The target is a BolA-like protein from Microbotryomycetes fungi. Its binding site spans a helix, neighbouring strands and nearby loops, mixing hydrophobic side chains with histidines and arginines.

Target sequence: MSSAPALGPVEQAIRQRLEESLHPTSLDITNDSSKHRHHAPMKAIGGGDGETHFTVNVVSERFEGMRVIQRHRLVNDALKPLFDAGLHALAIRAKSPKEVGGA

The starting design, an 86-residue minibinder: SMTDREFFEFLQEKFGLKISEKVKEGAILNNARLLLLENPGLSIEKVREIKEIMLDYMREKGSPEEEIENVREFLDLVIEDREAAQ

In silico complex, binder last:
């Protein structure tokens, strides 16, 4: 098993599930959880506090011809068990490869 | 004080919306996404009104600015998408 920099189990699960569901040509997952501790000292952000907030930039051919809200539906569906298990906040940017002009 | 469940129930009542049973406290972006997915027929005008109400709610409860901006960005994408479809 390759030893990448230590990633939390939630980030790994997000990556695995999106890879299996969307076969992305590009997938960038950013853990934003530390930013929210600085602004909210014990509000409703619960345990597992190092992996509660993420930003996902996903590029997939499956999004071709899809309206933005339906792309979000696909991502949300792929990650449903994670939301059920406590994933709090996920910012989603979902584009087709043809839409990635400067990337 | 008002919980996120109570807030989303208020939106449901005010706008006649279908709301997922899975309103989770502290997860306003996810709750907002589900709200819009459950209500694809909302007019652009109603989505704009929901945006202002939701952002005001988040400011009043002291949500972090980054969370507020993520909600704003999502709702703006919905509005832009619906404008393009009109």
């Amino acid at each position: 098993m390759s030893s990448a920099p230590a990633l939390g189990p939630v980030e790994q699960a997000i990556r695995q599930r999106l890879e299996e569901s969307l076969h992305p040509t590009s997938l960038d997952i950013t853990n934003d959880s530390s930013k929210h501790r600085h602004h909210a000292p014990m509000k409703a952000i619960g345990g597992g506090d190092g992996e509660t907030h993420f930003t996902v930039n996903v590029v997939s051919e499956r999004f071709e011809g899809m309206r933005v809200i339906q792309r979000h539906r696909l991502v949300n569906d792929a990650l449903k068990p994670l939301f059920d298990a406590g994933l709090h906040a996920l910012a989603i940017r979902a584009k087709s490869p043809k839409e990635v002009g400067g990337a | 004080s008002m919980t996120d469940r109570e807030f989303f129930e208020f939106l449901q009542e005010k706008f006649g919306l279908k709301i997922s049973e899975k309103v989770k406290e502290g997860a306003i972006l996810n709750n907002a996404r589900l709200l819009l997915l459950e209500n694809p027929g909302l007019s652009i005008e109603k989505v704009r009104e929901i945006k202002e109400i939701m952002l005001d709610y988040m400011r009043e409860k002291g949500s972090p600015e980054e969370e507020i901006e993520n909600v704003r960005e999502f709702l703006d994408l919905v509005i832009e998408d619906r404008e393009a479809a009109q």

All structures and outcomes here are computed predictions, not measurements. Every mutation is in the binder, and each design is made from the current lead and compared with it.

Binder P64, in a loop, grazes target H36 and H39, while A85, in helix 4, grazes target R67. After the P64Y and A85E mutations, does predicted binding go down?

Result: No, it stays about level, so neither is kept. Y64 rests against both histidines and E85 forms a salt bridge with target R67, but binder E67 loses its hydrogen bond to target H36, perhaps offsetting the gains.

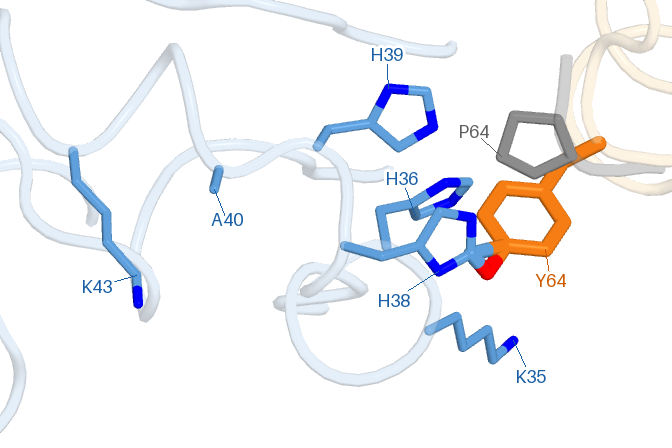
P64Y near target H36 and H39, with the old side chain gray, the new one orange and target residues blue. Throughout, dashed lines are the polar contacts of just the one model drawn; the text goes by what most predictions agree on, which may be fewer bonds.

In helix 4, binder E66 pairs with target K35 but sits near the like-charged D32, and binder E67 hydrogen-bonds to target H36 and H53. Are E66S and E67I expected to engage the target more strongly?

Result: Yes, more strongly, and this becomes the current lead. S66 hydrogen-bonds to target H36, and I67 lies against that ring. Relief of charge repulsion and added nonpolar contact may both help.

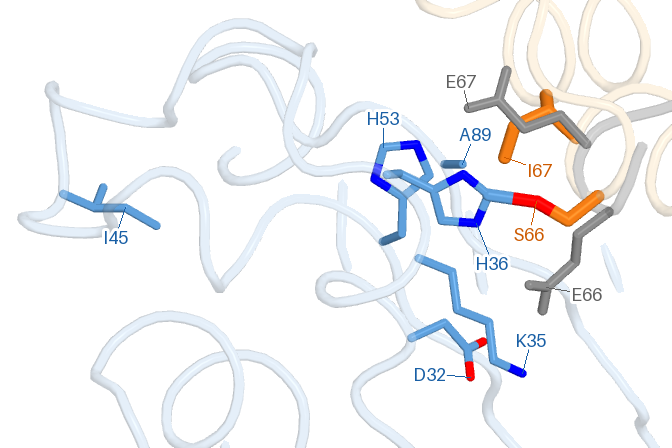
E66S and E67I near target D32, K35, H36 and H53.

Binder E73, in helix 4, forms a salt bridge with target R93. Is the E73A variant predicted to bind more tightly than the current lead?

Result: No, less tightly. Alanine makes no lasting target contact, suggesting that the charge pair matters.

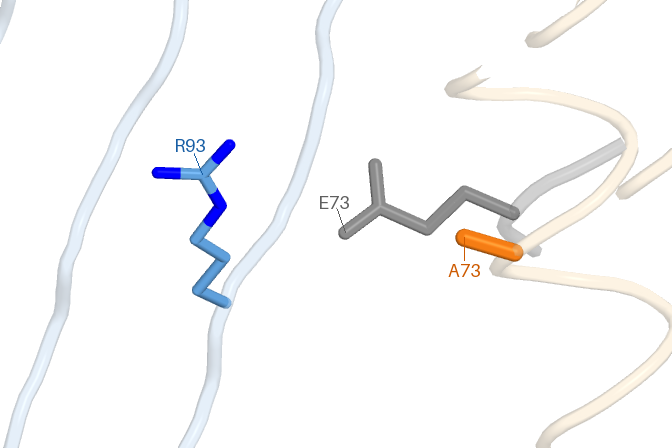
E73A near target R93.

In helix 4, binder L77 touches target V68, and A85 lightly brushes target R67. Do L77E and A85H weaken or strengthen the modelled association?

Result: They strengthen it, and both are carried forward. E77 still touches target V68 and adds a hydrogen bond to target H72, as does binder R33. H85 hydrogen-bonds to target R67. These polar links probably help, though neither mutation can be credited alone.

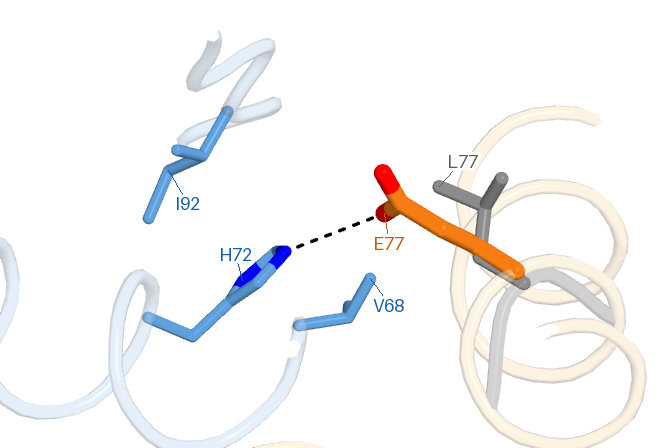
L77E near target V68, H72 and I92.

Binder E77 now contacts target V68 and H72. Does E77R strengthen the binder's predicted hold?

Result: No, it stays roughly where it was, and E77 remains. Arginine hydrogen-bonds to the backbone of target I92 instead, so an alternative partner may compensate for the lost contacts.

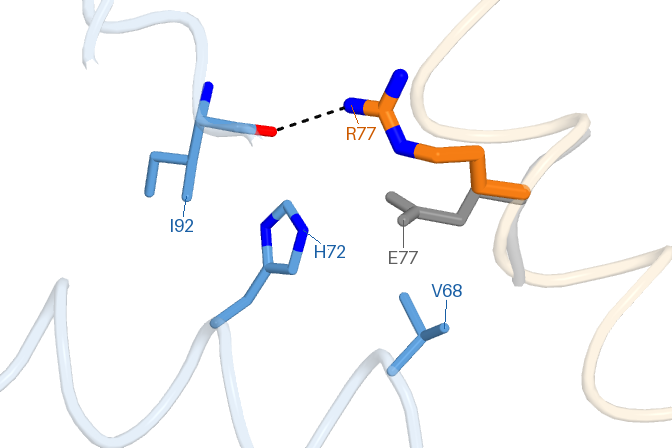
E77R near target V68, H72 and I92.

Binder D81, in helix 4, lies against target R67 and V68 and forms a salt bridge with the arginine. Consider D81Q. Does it raise, lower or preserve computed binding?

Result: It lowers it sharply, and no reliable bound arrangement emerges. Glutamine is longer and uncharged, so losing the salt bridge is a plausible cause.

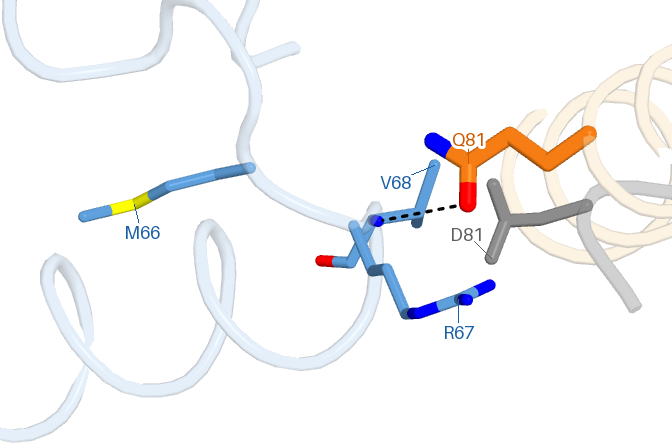
D81Q near target M66, R67 and V68.

The D81T mutation replaces the same partner of target R67 with a short, branched side chain. Does predicted binding drop?

Result: Yes, steeply, and the binder cannot be placed with confidence. Since both long and short neutral replacements fare badly, charge seems more important than length.

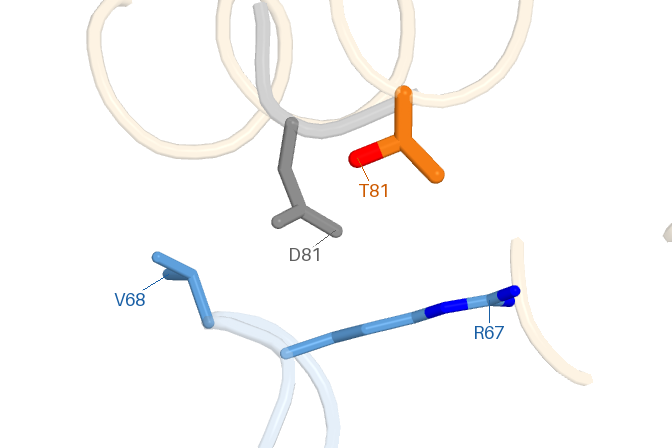
D81T near target R67 and V68.

Binder L37, in helix 2, rests against target I69 and R73. Is L37V expected to let the binder engage more strongly?

Result: No, about as strongly, so leucine stays. Valine keeps those contacts and also touches target H72, suggesting that a smaller hydrophobic residue is tolerated.

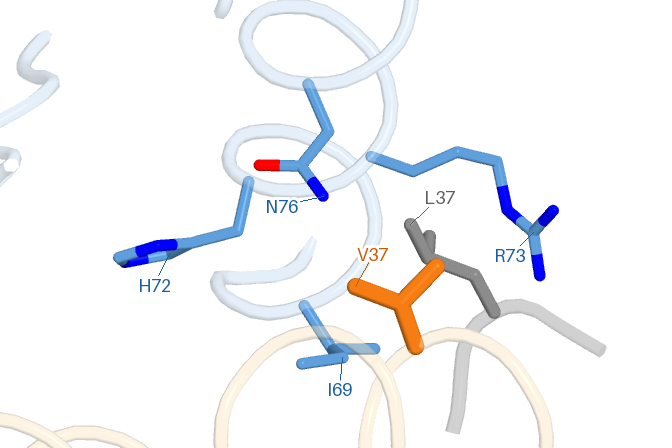
L37V near target I69, H72, R73 and N76.

Binder E73 and D81 form salt bridges with target R93 and R67, respectively. Does the variant with E73Q and D81N bind more tightly in the prediction?

Result: No, far less tightly, with no dependable model of the complex. These amides resemble the original acids in shape, which again points to charge, although their separate effects are unknown.

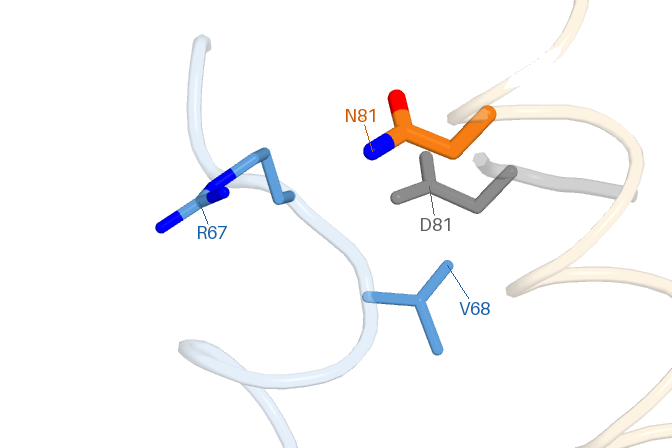
D81N near target R67 and V68.

In helix 4, binder N70 skims target A91, and F74 contacts target I69 and H72. Do N70I and F74Y weaken or strengthen the predicted association?

Result: They weaken it greatly. The binder shifts, with I70 meeting target A89, L90 and A91, while Y74 loses target I69 and binder L29 loses target A91. Either the branched isoleucine or the added hydroxyl could disturb the fit.

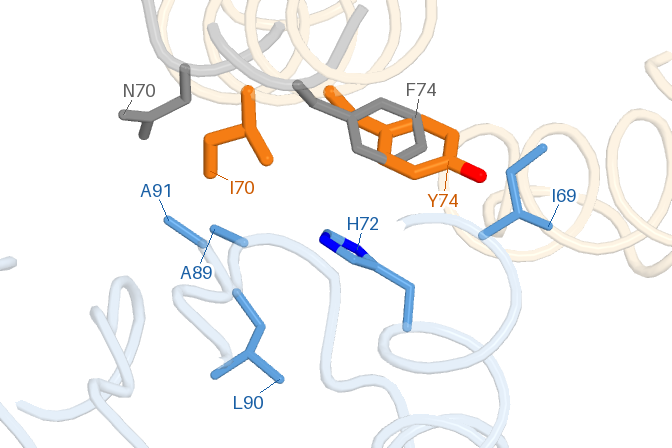
N70I and F74Y near target I69, H72, A89, L90 and A91.

Binder L36, in helix 2, touches target I69. Does L36W strengthen the modelled hold on the target?

Result: No, it becomes much weaker. Tryptophan still touches target I69, but binder F74 no longer does, so the bulky ring may crowd this hydrophobic cluster.

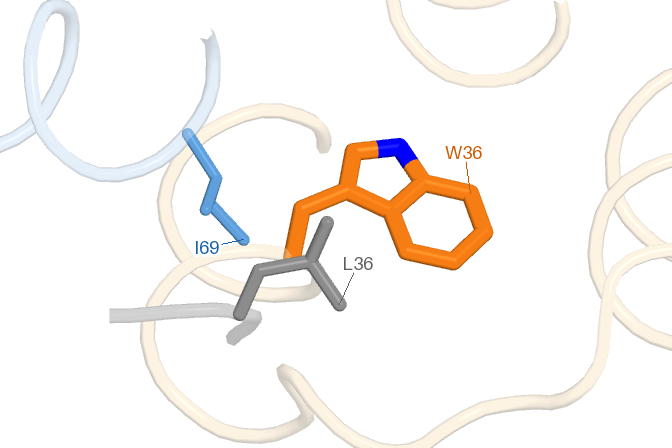
L36W near target I69.

Binder L37 meets target I69 and R73, while N70 hardly reaches target A91. Consider L37Y with N70Q. Do they raise, lower or preserve predicted binding?

Result: They lower it. Y37 extends to target H72 and N76, and Q70 settles against target A91. Binder N30 trades its hydrogen bonds with the backbone of target L87 and H88 for one with target N76. The contacts do not clearly explain the decline.

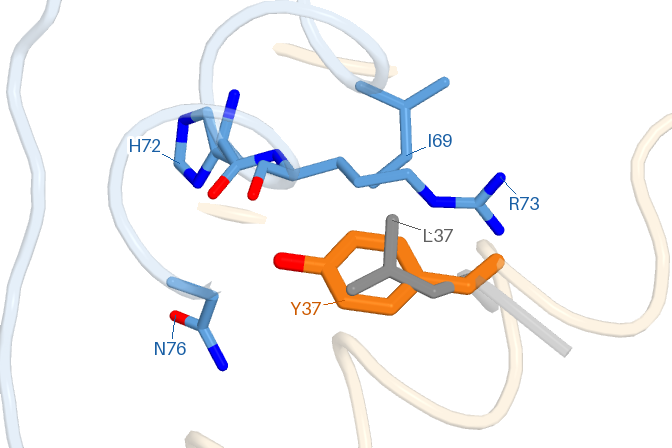
L37Y near target I69, H72, R73 and N76.

The same binder residues, L37 beside target I69 and R73 and N70 near target A91, now receive L37Y and N70A. Does computed binding go down?

Result: Yes, it does, although Y37 adds a hydrogen bond to target N76. A70 only grazes target A91, and binder N30 switches partners as before. Tyrosine is common to both designs, but so is losing N70, and either could be responsible.

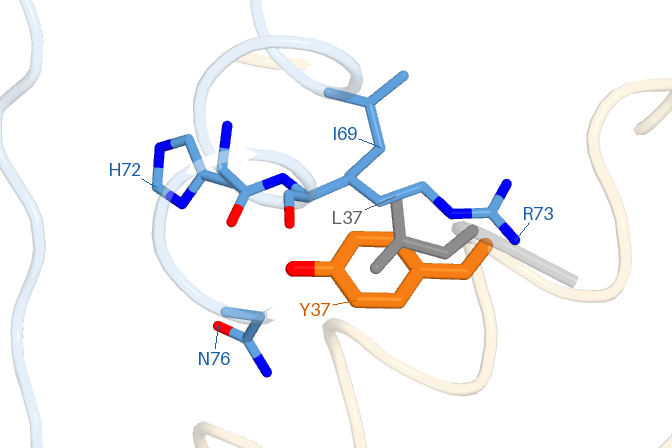
L37Y beside target I69, H72, R73 and N76.

Will L37F, replacing the leucine against target I69 and R73, give stronger predicted engagement?

Result: Yes, and it becomes the current lead. F37 spans target I69, H72, R73 and N76, and this broader nonpolar coverage probably helps. Binder N30 switches partners here too, so that switch alone cannot explain the tyrosine designs. Their hydroxyl or their loss of N70 is a likelier cause.

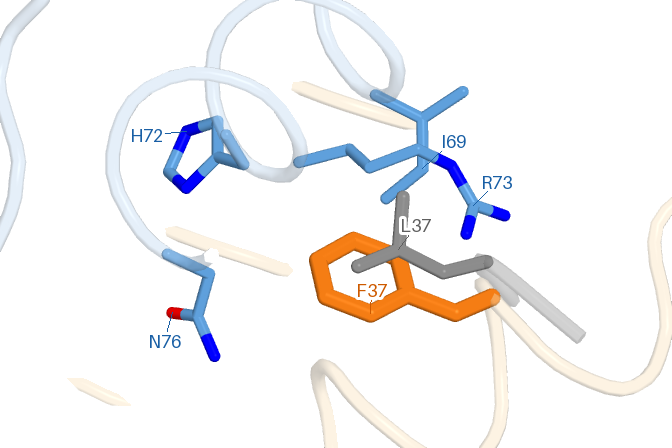
L37F near target I69, H72, R73 and N76.

Binder I28, in helix 2, has no persistent target contact, while I67 lies against target H36 and H53. Is the variant with I28A and I67E predicted to bind more tightly?

Result: No, less tightly. E67 hydrogen-bonds to target H53 and A28 stays clear of the target, but binder K24, G26 and N30 lose hydrogen bonds to it. I28 may support that stretch of the binder, or position 67 may prefer a nonpolar residue.

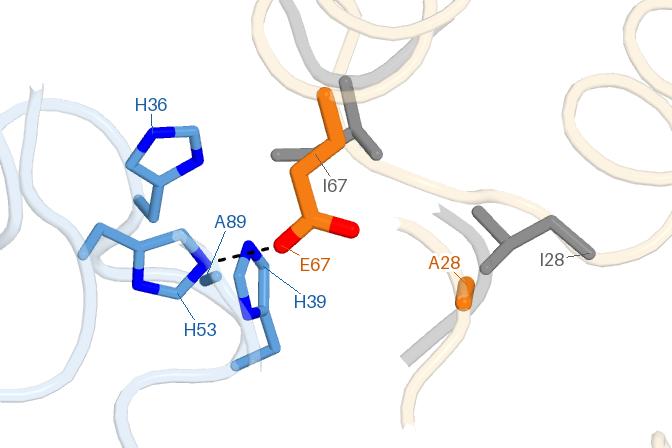
I28A and I67E, with target H36, H39, H53 and A89 drawn.

Binder F37 covers the target helix around I69 and R73, and binder H85 hydrogen-bonds to target R67. Do F37H and H85E weaken or strengthen the computed association?

Result: They weaken it severely, leaving no trustworthy bound structure. Glutamate at 85 was tolerated earlier in a different setting, so suspicion falls on the polar histidine at 37, though it is not tested alone.

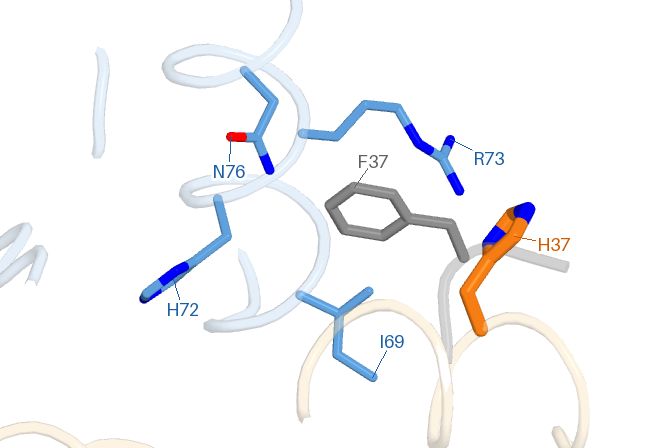
F37H near target I69, H72, R73 and N76.

The best design carries L37F, E66S, E67I, L77E and A85H. It is predicted to bind far better than the starting design, with a confidently modelled interface.

Final sequence: SMTDREFFEFLQEKFGLKISEKVKEGAILNNARLLLFENPGLSIEKVREIKEIMLDYMREKGSPESIIENVREFLDEVIEDREAHQ

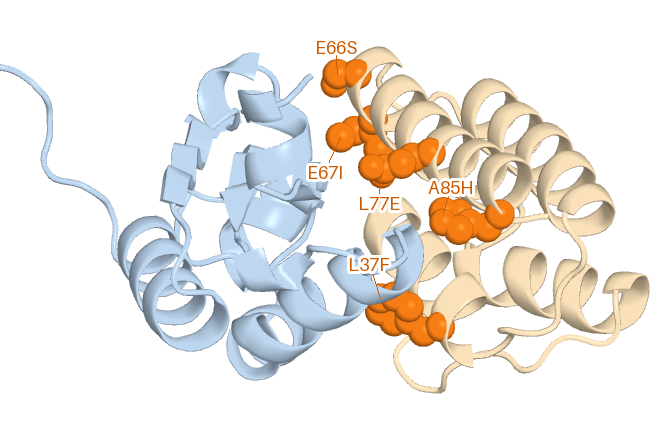
The final complex, with the target pale blue, the binder pale orange and side chains that differ from the start as orange spheres.

The predictions favor a binder that combines acidic anchors with a closely fitted hydrophobic cluster. Aspartate at 81 pairs with target R67, and glutamate at 73 with target R93. Around target I69, the preferred residues are leucine at 36 and phenylalanine at 37 and 74, while binder N30 and R33 supply hydrogen bonds nearby. Serine at 66 with isoleucine at 67 suits target H36 and H53. Glutamate at 77 with histidine at 85 suits target H72 and R67, although arginine serves about as well at 77.

The predictions argue against neutralizing the anchors, especially D81, and against tryptophan at 36. They also suggest caution with polar rings at 37 or 74 and with replacing N70, though those mutations appear only in combinations.